# Side-chain edits in a minibinder for a TetR family regulator

The target was a TetR family transcriptional regulator from Nonomuraea.

Target sequence: MTGLRELQRRRVREAISTAAITLFLERGFDEVSVAEIAAAAGVSKPTLFKYFATKEDLVLHRITDHLGEPARVVRARAEGERPVAALRRHFLDGLARHDPVTGLNDDPEVVAYHRLVFFGAPSLLGRLHQFMAEDEEALAEALAETTDELTARLLAGQAVATQRVLARRNWQLLADGRPMAEVEAEAVRAAEQGFGMLPG

Starting minibinder: PPLTPEDEVQLEKFKKVAKFIRQYNGEGSGDSDDSRRRNRERDERRARFYLLTNKALAAGDEDELERLADDPD

This is the structural model for those sequences.
């Protein structure tokens, strides 16, 4: 009972999120009401809120799977690998895979999704920044295992800001219509520059 | 019942979202022709599953919801 109920609940949540993102990409965040999303997903508005606390969470739910990733990268690094080197390696690997979180992904739906998050509404961008603050806190905790608290917090803030600036730049270049091959080469150079500025 | 023309239009939109979600999850990141084919098939199955789930919810069709929940793909 409990396991089947939880599986069914997870699947309904995914279906609601898919219907919501489809509408938001088609019409824009402010132009789609929660009531319209609920209707499109086949649920009542109260039922929708049992799955998603806010309208913004309907958009950003899919990004939250990456929460804590920088901290996990630092903790899982090889013996002798410095934390900044591990974060640089991880970001460069993401560029090579065209991982959407690096901004270096030219799939039209990925570009449009990022446009929605950055410009669709101030509340979406605000919510994204709250997730980034959670990543920063988790990264600071991981760094503090091998250095003092102030150094860990300073480095965490710098690393998260570096990743944010690089990902936004990559996305903007692709959104402006630059060819992927050119943007990828620039993205690698910018990542080497950005991570090279970090202490450690 | 068979999908309406409106359902088929919605299915195509859901396929694009499924593809986007798959990329965020890091699933099927290979670049071979075979990997691209498997990814398209996965995206199509997920999109159909989500569409049918939304329709079953709207209709209050609990038997269909149970059938969909038992089909992991």
């Amino acid at each position: 009972m409990t396991g089947l109920r939880e599986l069914q609940r997870r699947r309904v949540r995914e279906a609601i999120s898919t219907a919501a993102i489809t509408l938001f990409l088609e019409r824009g965040f402010d132009e789609v009401s929660v009531a319209e999303i609920a209707a499109a997903a086949g649920v009542s508005k109260p039922t929708l809120f049992k799955y998603f606390a806010t309208k913004e969470d309907l958009v950003l739910h899919r990004i939250t799977d990456h929460l804590g990733e920088p901290a996990r990268v630092v903790r899982a690094r090889a013996e002798g690998e410095r934390p900044v080197a591990a974060l640089r390696r991880h970001f460069l690997d993401g560029l090579a895979r065209h991982d959407p979180v690096t901004g270096l992904n030219d799939d039209p739906e990925v570009v449009a999704y990022h446009r929605l998050v950055f410009f669709g509404a101030p509340s979406l961008l605000g919510r994204l920044h709250q997730f980034m603050a959670e990543d920063e806190e988790a990264l600071a905790e991981a760094l503090a295992e091998t250095t003092d608290e102030l150094t860990a917090r300073l480095l965490a803030g710098q690393a998260v800001a570096t990743q944010r600036v690089l990902a936004r730049r990559n996305w903007q270049l692709l959104a402006d219509g630059r060819p992927m091959a050119e943007v990828e080469a620039e993205a690698v150079r910018a990542a080497e520059q950005g991570f090279g500025m970090l202490p450690g | 019942p068979p999908l309406t023309p409106e359902d088929e239009v919605q299915l195509e939109k859901f396929k694009k979202v499924a593809k986007f979600i798959r990329q965020y999850n890091g699933e099927g990141s290979g670049d071979s022709d075979d990997s691209r084919r498997r990814n398209r098939e996965r995206d199509e199955r997920r999109a159909r599953f989500y569409l049918l789930t939304n329709k079953a919810l709207a209709a209050g069709d609990e038997d269909e919801l149970e059938r969909l929940a038992d089909d992991p793909d």

All structures and binding effects here were predicted by a model, and none was measured in an experiment.

## Contacts on the first two helices

We began with the binder edit L57S, and its predicted effect was negative. In the starting design, L57 sat on the second helix and rested against the target's V12, G42 and V43. With serine there, the binder could not be placed with confidence, so we had no new contacts to inspect. A small polar side chain was probably a poor substitute for leucine on this nonpolar patch. The starting design remained the current lead.

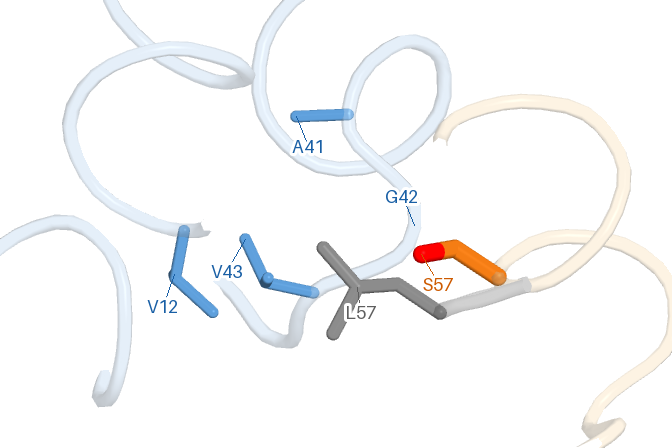
The binder edit L57S beside target residues V12, A41, G42 and V43, with the old side chain in gray, the new one in orange and the target's residues in blue. Here and below, any dashes link polar atoms that lie close in one sampled model; some don't hold up in repeat predictions, and the text doesn't count them.

Next came K13A, on the first helix, and this variant was expected to be a weaker binder. The lysine had lain against the target's T22 and formed a salt bridge with its E26. Alanine offered neither the reach nor the positive charge, which may explain why no reliable binding position emerged.

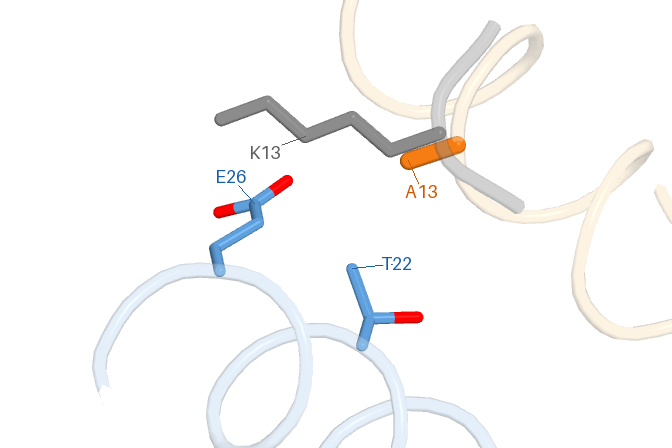
K13A on the binder, shown with the target's T22 and E26.

## The margins of the interface

For D71N, in the loop near the binder's C terminus, the predicted effect was negative. D71 had no consistent contact with the target, yet replacing its acid with an amide left the arrangement of the complex uncertain. The contacts did not explain this result.

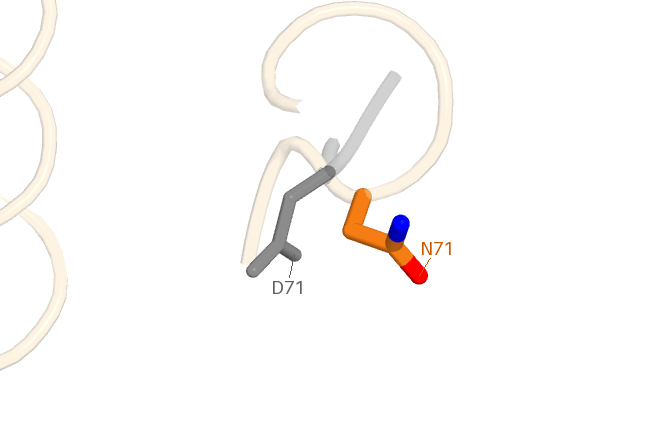
The binder edit D71N, with no target residue near enough to be drawn.

A58Y, on the second helix, was expected to give a weaker binder than the current lead. The alanine had only grazed the target's G42, and the tyrosine variant had no dependable placement. Perhaps there was too little room for an aromatic ring so near the target's backbone.

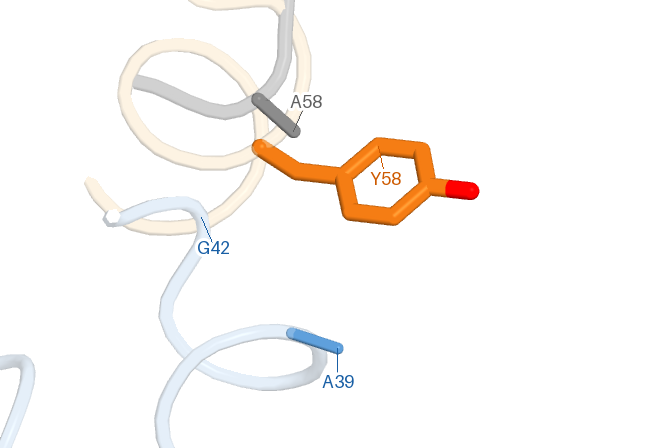
A58Y near the target's A39 and G42, with the variant laid onto the earlier design's pose.

## The surface around the target's T18

We then came to Y50K, also on the second helix, where the predicted effect was negative. The tyrosine had made a hydrogen bond to the target's E14 and lain across E14, A15 and T18. You might have thought a lysine would pair well with that glutamate, but no convincing complex formed in the prediction. Apparently an opposite charge nearby was not enough to make a long, flexible side chain fit.

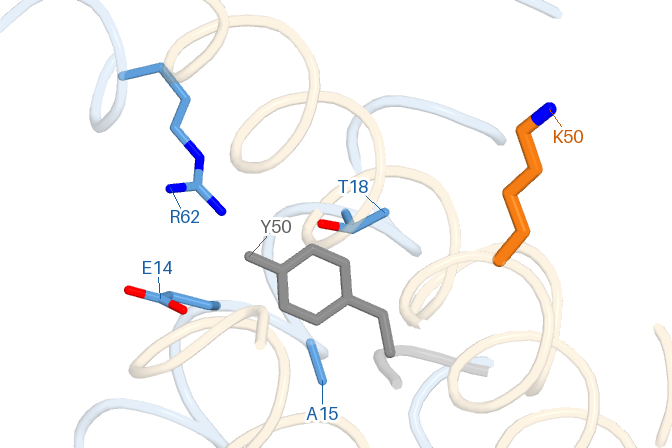
Y50K superimposed on the earlier design's pose, with the target's E14, A15, T18 and R62.

With V17I, on the first helix, the design was expected to be a weaker binder. The valine had nestled among the target's T18, I21 and T22. Isoleucine kept the branched, nonpolar character and added just one carbon, yet the binder's position became uncertain. That suggested a snug site with little space to spare.

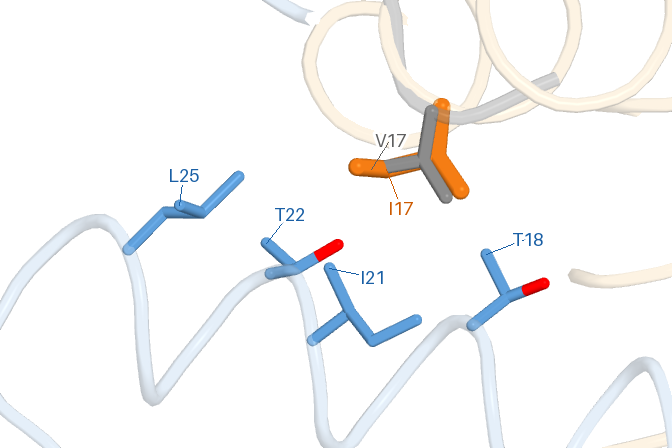
The binder's V17I edit among target residues T18, I21, T22 and L25.

The predicted effect of F14S, a turn earlier on that helix, was negative. The phenylalanine ring had covered the target's T18, A19 and T22, each of which offered a methyl group to pack against. Serine presumably left much of that surface bare, and the variant could not be reliably positioned. The starting design was still the current lead.

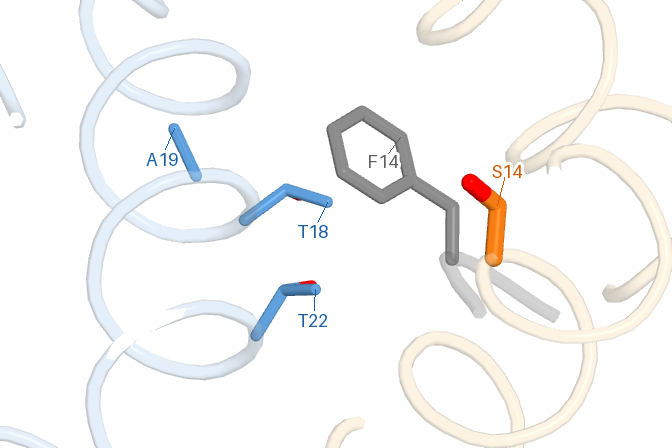
F14S on the binder, facing the target's T18, A19 and T22.

Back on the second helix, Y50D was expected to make a much stronger binder. Aspartate gave up the tyrosine's contact with the target's E14, stayed against A15 and T18, and formed a hydrogen bond to T18. Elsewhere, the binder's R46 came close to the target's R62, a pairing of like charges.

Charge alone would have pointed us to lysine near the target's E14, and the predictions went the other way. The likelier explanation was geometry: a short hydrogen-bond acceptor could meet the threonine's hydroxyl and perhaps let the helix sit more comfortably. Y50D was carried forward, and this variant became the current lead.

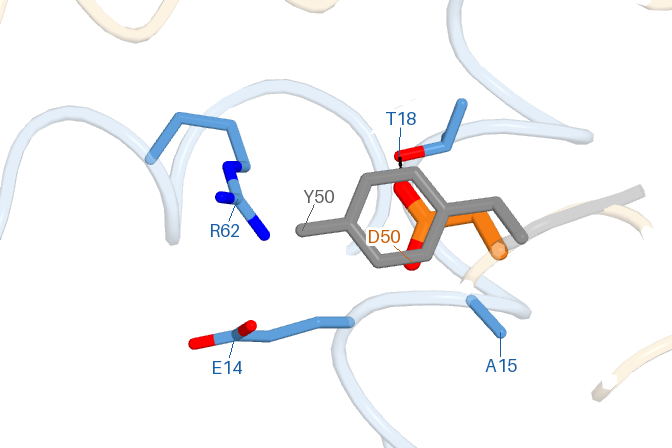
The binder edit Y50D with target residues E14, A15, T18 and R62.

## Along the face of the first helix

Against that current lead, K13Y had a strongly negative predicted effect. The lysine had still been touching the target's T22 and pairing with E26, whereas the tyrosine variant found no trustworthy placement. Since both small alanine and bulky tyrosine had fallen short, the missing positive charge seemed a better explanation than size.

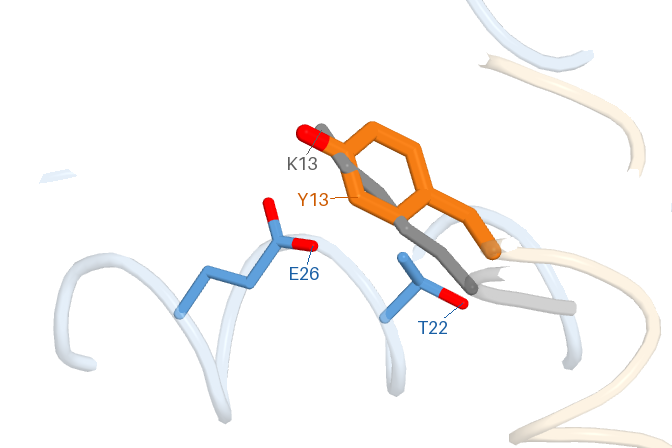
K13Y on the binder, next to the target's T22 and E26.

The Y24N variant was expected to be a far weaker binder. In the current lead, Y24 was tucked among the target's I63, H66, P100, V101 and Y113, with a backbone hydrogen bond to H66. Asparagine was polar and much smaller, so it probably could not span a site assembled from such separate stretches of the target chain. Its own contacts could not be established.

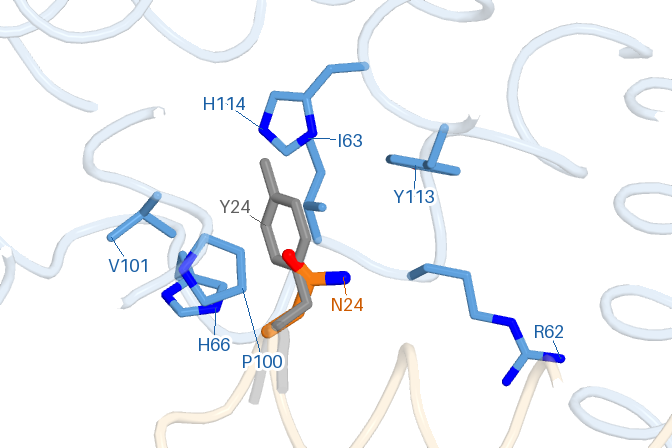
The binder edit Y24N amid the target's R62, I63, H66, P100, V101, Y113 and H114.

For V17S, the predicted effect was large and negative. Valine's fit against the target's T18, I21 and T22 gave way to an uncertain complex. Taken with the isoleucine trial, this suggested that the site needed nonpolar bulk of a particular size, with serine supplying too little and isoleucine too much.

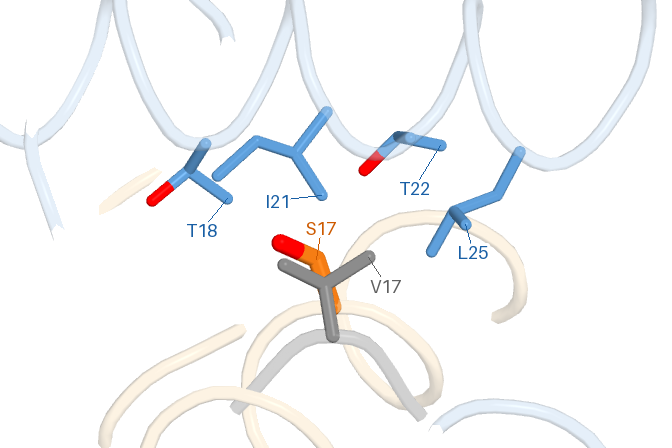
V17S on the binder, shown with target residues T18, I21, T22 and L25.

F14G followed, giving what was expected to be a much weaker binder. Glycine removed the entire side chain that had covered the target's T18, A19 and T22, and no clear binding mode remained. Its flexibility may also have loosened the helix, although loss of the ring was the explanation that fitted both glycine and serine.

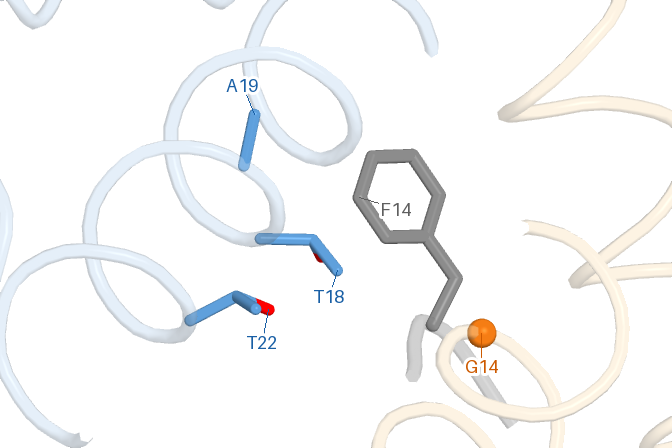
The binder's F14G edit opposite the target's T18, A19 and T22.

Then came F20I, and the predicted effect was positive. In the current lead, the phenylalanine had touched the target's E109, V110 and Y113. Isoleucine kept E109 and Y113 but let go of V110. Meanwhile, the binder's Q23 picked up V110, and its K19 gained contact with E109. A more compact nonpolar side chain may have allowed these neighbors to settle closer to the target. F20I joined Y50D in the current lead.

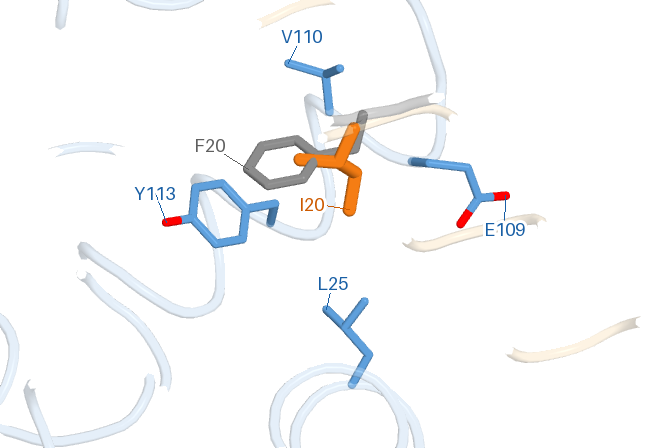
F20I on the binder, with the target's L25, E109, V110 and Y113.

With K13H, the design was expected to be a far weaker binder. Here we could inspect the new contacts: histidine touched the target's T22 and E26, but the lysine's salt bridge to E26 was gone. Being shorter and mostly uncharged at neutral pH, histidine pointed to the same inference as alanine and tyrosine, that this position needed a positive charge within reach of the glutamate.

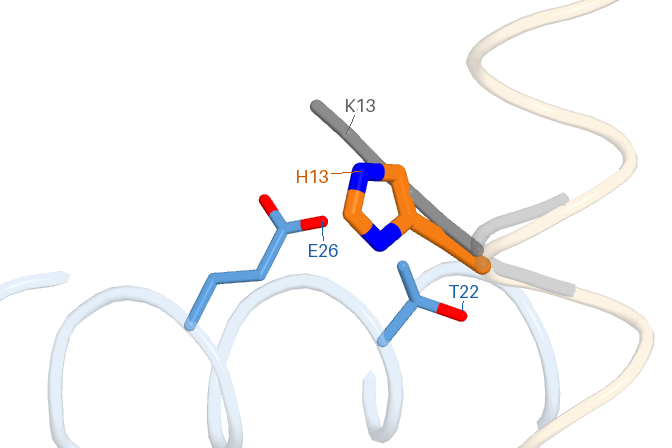
The binder edit K13H alongside target residues T22 and E26.

Q23L left predicted binding about the same. Glutamine had made hydrogen bonds to the target's N105 and D107 while resting against P100, D107 and V110. Leucine retained only the packing with D107 and V110. Those hydrogen bonds may have brought little net benefit, because a polar group must give up bonds to water in order to form them. The current lead kept Q23.

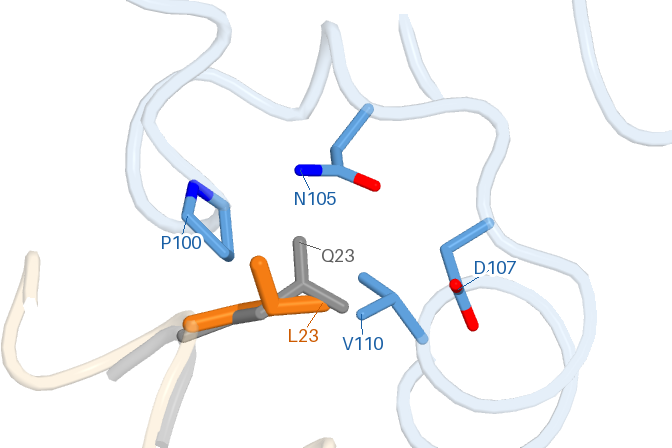
Q23L on the binder, near the target's P100, N105, D107 and V110.

## Facing the target's N-terminal stretch

On the binder's third helix, D70R had a strongly negative predicted effect. Aspartate had only brushed the target's L4, and arginine made fuller contact with it. Over on the first helix, however, the binder's K19 lost its packing with the target's E109, and Q23 lost its packing with D107 and V110. One reading was that accommodating the long arginine shifted the binder, at a cost to the other end of the interface.

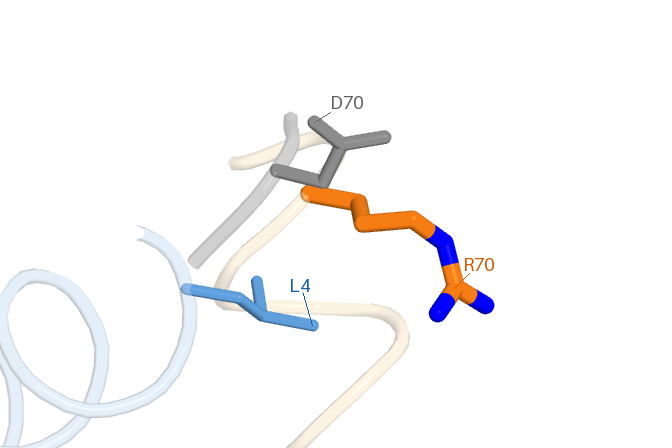
The binder edit D70R beside the target's L4.

F49R, on the second helix, was expected to produce a stronger binder. Like the phenylalanine before it, the arginine lay against the target's R11, now bringing positive charges together. The binder's K13 gained packing with the target's E26, but its D50 came near the similarly charged E14. The binder also lost the packing of Q23 against the target's D107 and a hydrogen bond from Y24 to the target's H114.

These contacts did not readily explain the gain. The flat ends of the arginines might have stacked despite their charges, but that was only a possibility. F49R was carried into the current lead alongside Y50D and F20I.

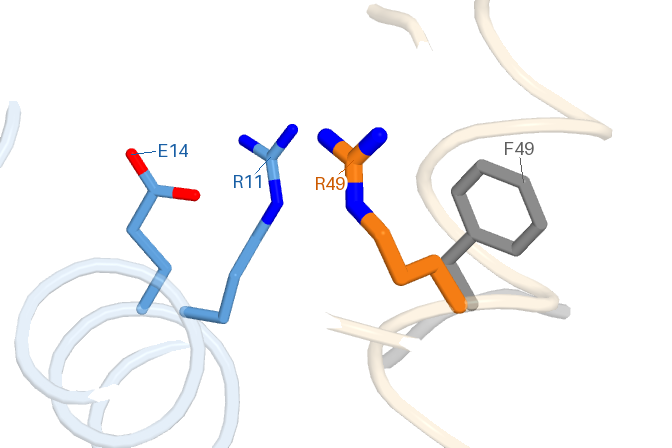
F49R on the binder, shown with the target's R11 and E14.

For E66Q, on the third helix, the predicted effect was essentially neutral. Glutamate and glutamine both rested against the target's L4. With their similar shapes and a nonpolar partner, the difference in charge probably mattered little. The current lead kept E66.

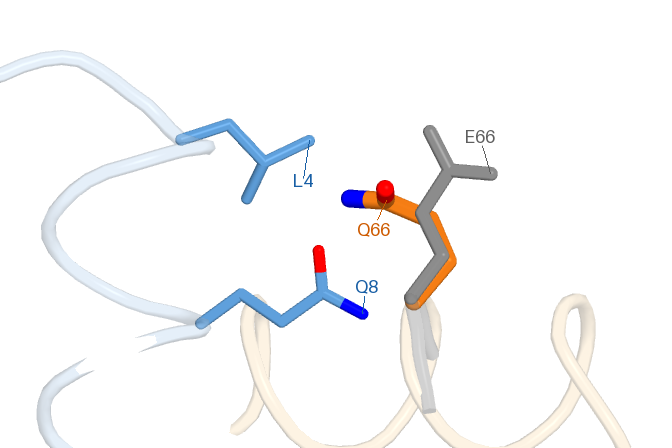
The binder edit E66Q near target residues L4 and Q8.

## The interface as a whole

The best design in the series carried F20I, F49R and Y50D. It was expected to be a much stronger binder than the starting design, and its interface was predicted with confidence.

Final minibinder: PPLTPEDEVQLEKFKKVAKIIRQYNGEGSGDSDDSRRRNRERDERRARRDLLTNKALAAGDEDELERLADDPD

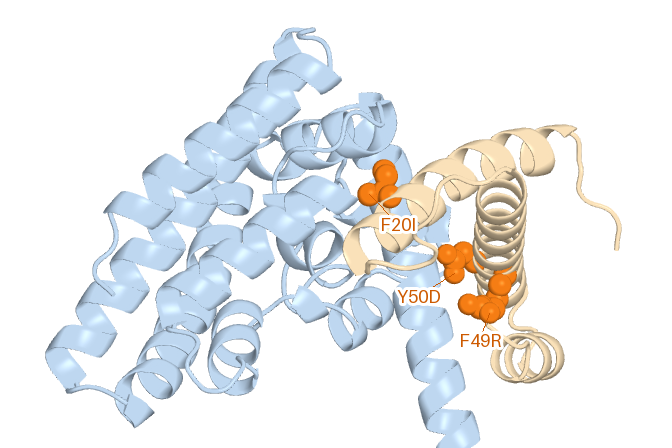
The whole final complex, with the target in pale blue, the binder in pale orange and the side chains changed by F20I, F49R and Y50D as orange spheres.

So what did this target want from a binder? On the binder's first helix, the predictions favored lysine at 13 to pair with the target's E26, a large nonpolar ring at 14 and a compact valine at 17 against the target's T18 and T22, and tyrosine at 24 to fill the site around the target's P100, V101 and Y113. They preferred isoleucine to phenylalanine at binder position 20, while 23 accepted either glutamine or leucine.

On the second helix, they favored aspartate at 50 as a short hydrogen-bond partner for the target's T18, arginine over phenylalanine at 49, leucine at 57 against the target's V12 and V43, and a small residue at 58, whose backbone formed a hydrogen bond with the target's G42 in the final design. Toward the binder's C terminus, the charge at 66 appeared dispensable, whereas aspartate was preferred to arginine at 70 and to asparagine at 71.

The predictions argued against removing the positive charge at binder position 13, trading the side chains at 14, 17, 24 or 57 for small or polar ones, adding bulk at 17 or 58, and choosing a residue solely because its charge was opposite to that of its nearest neighbor on the target.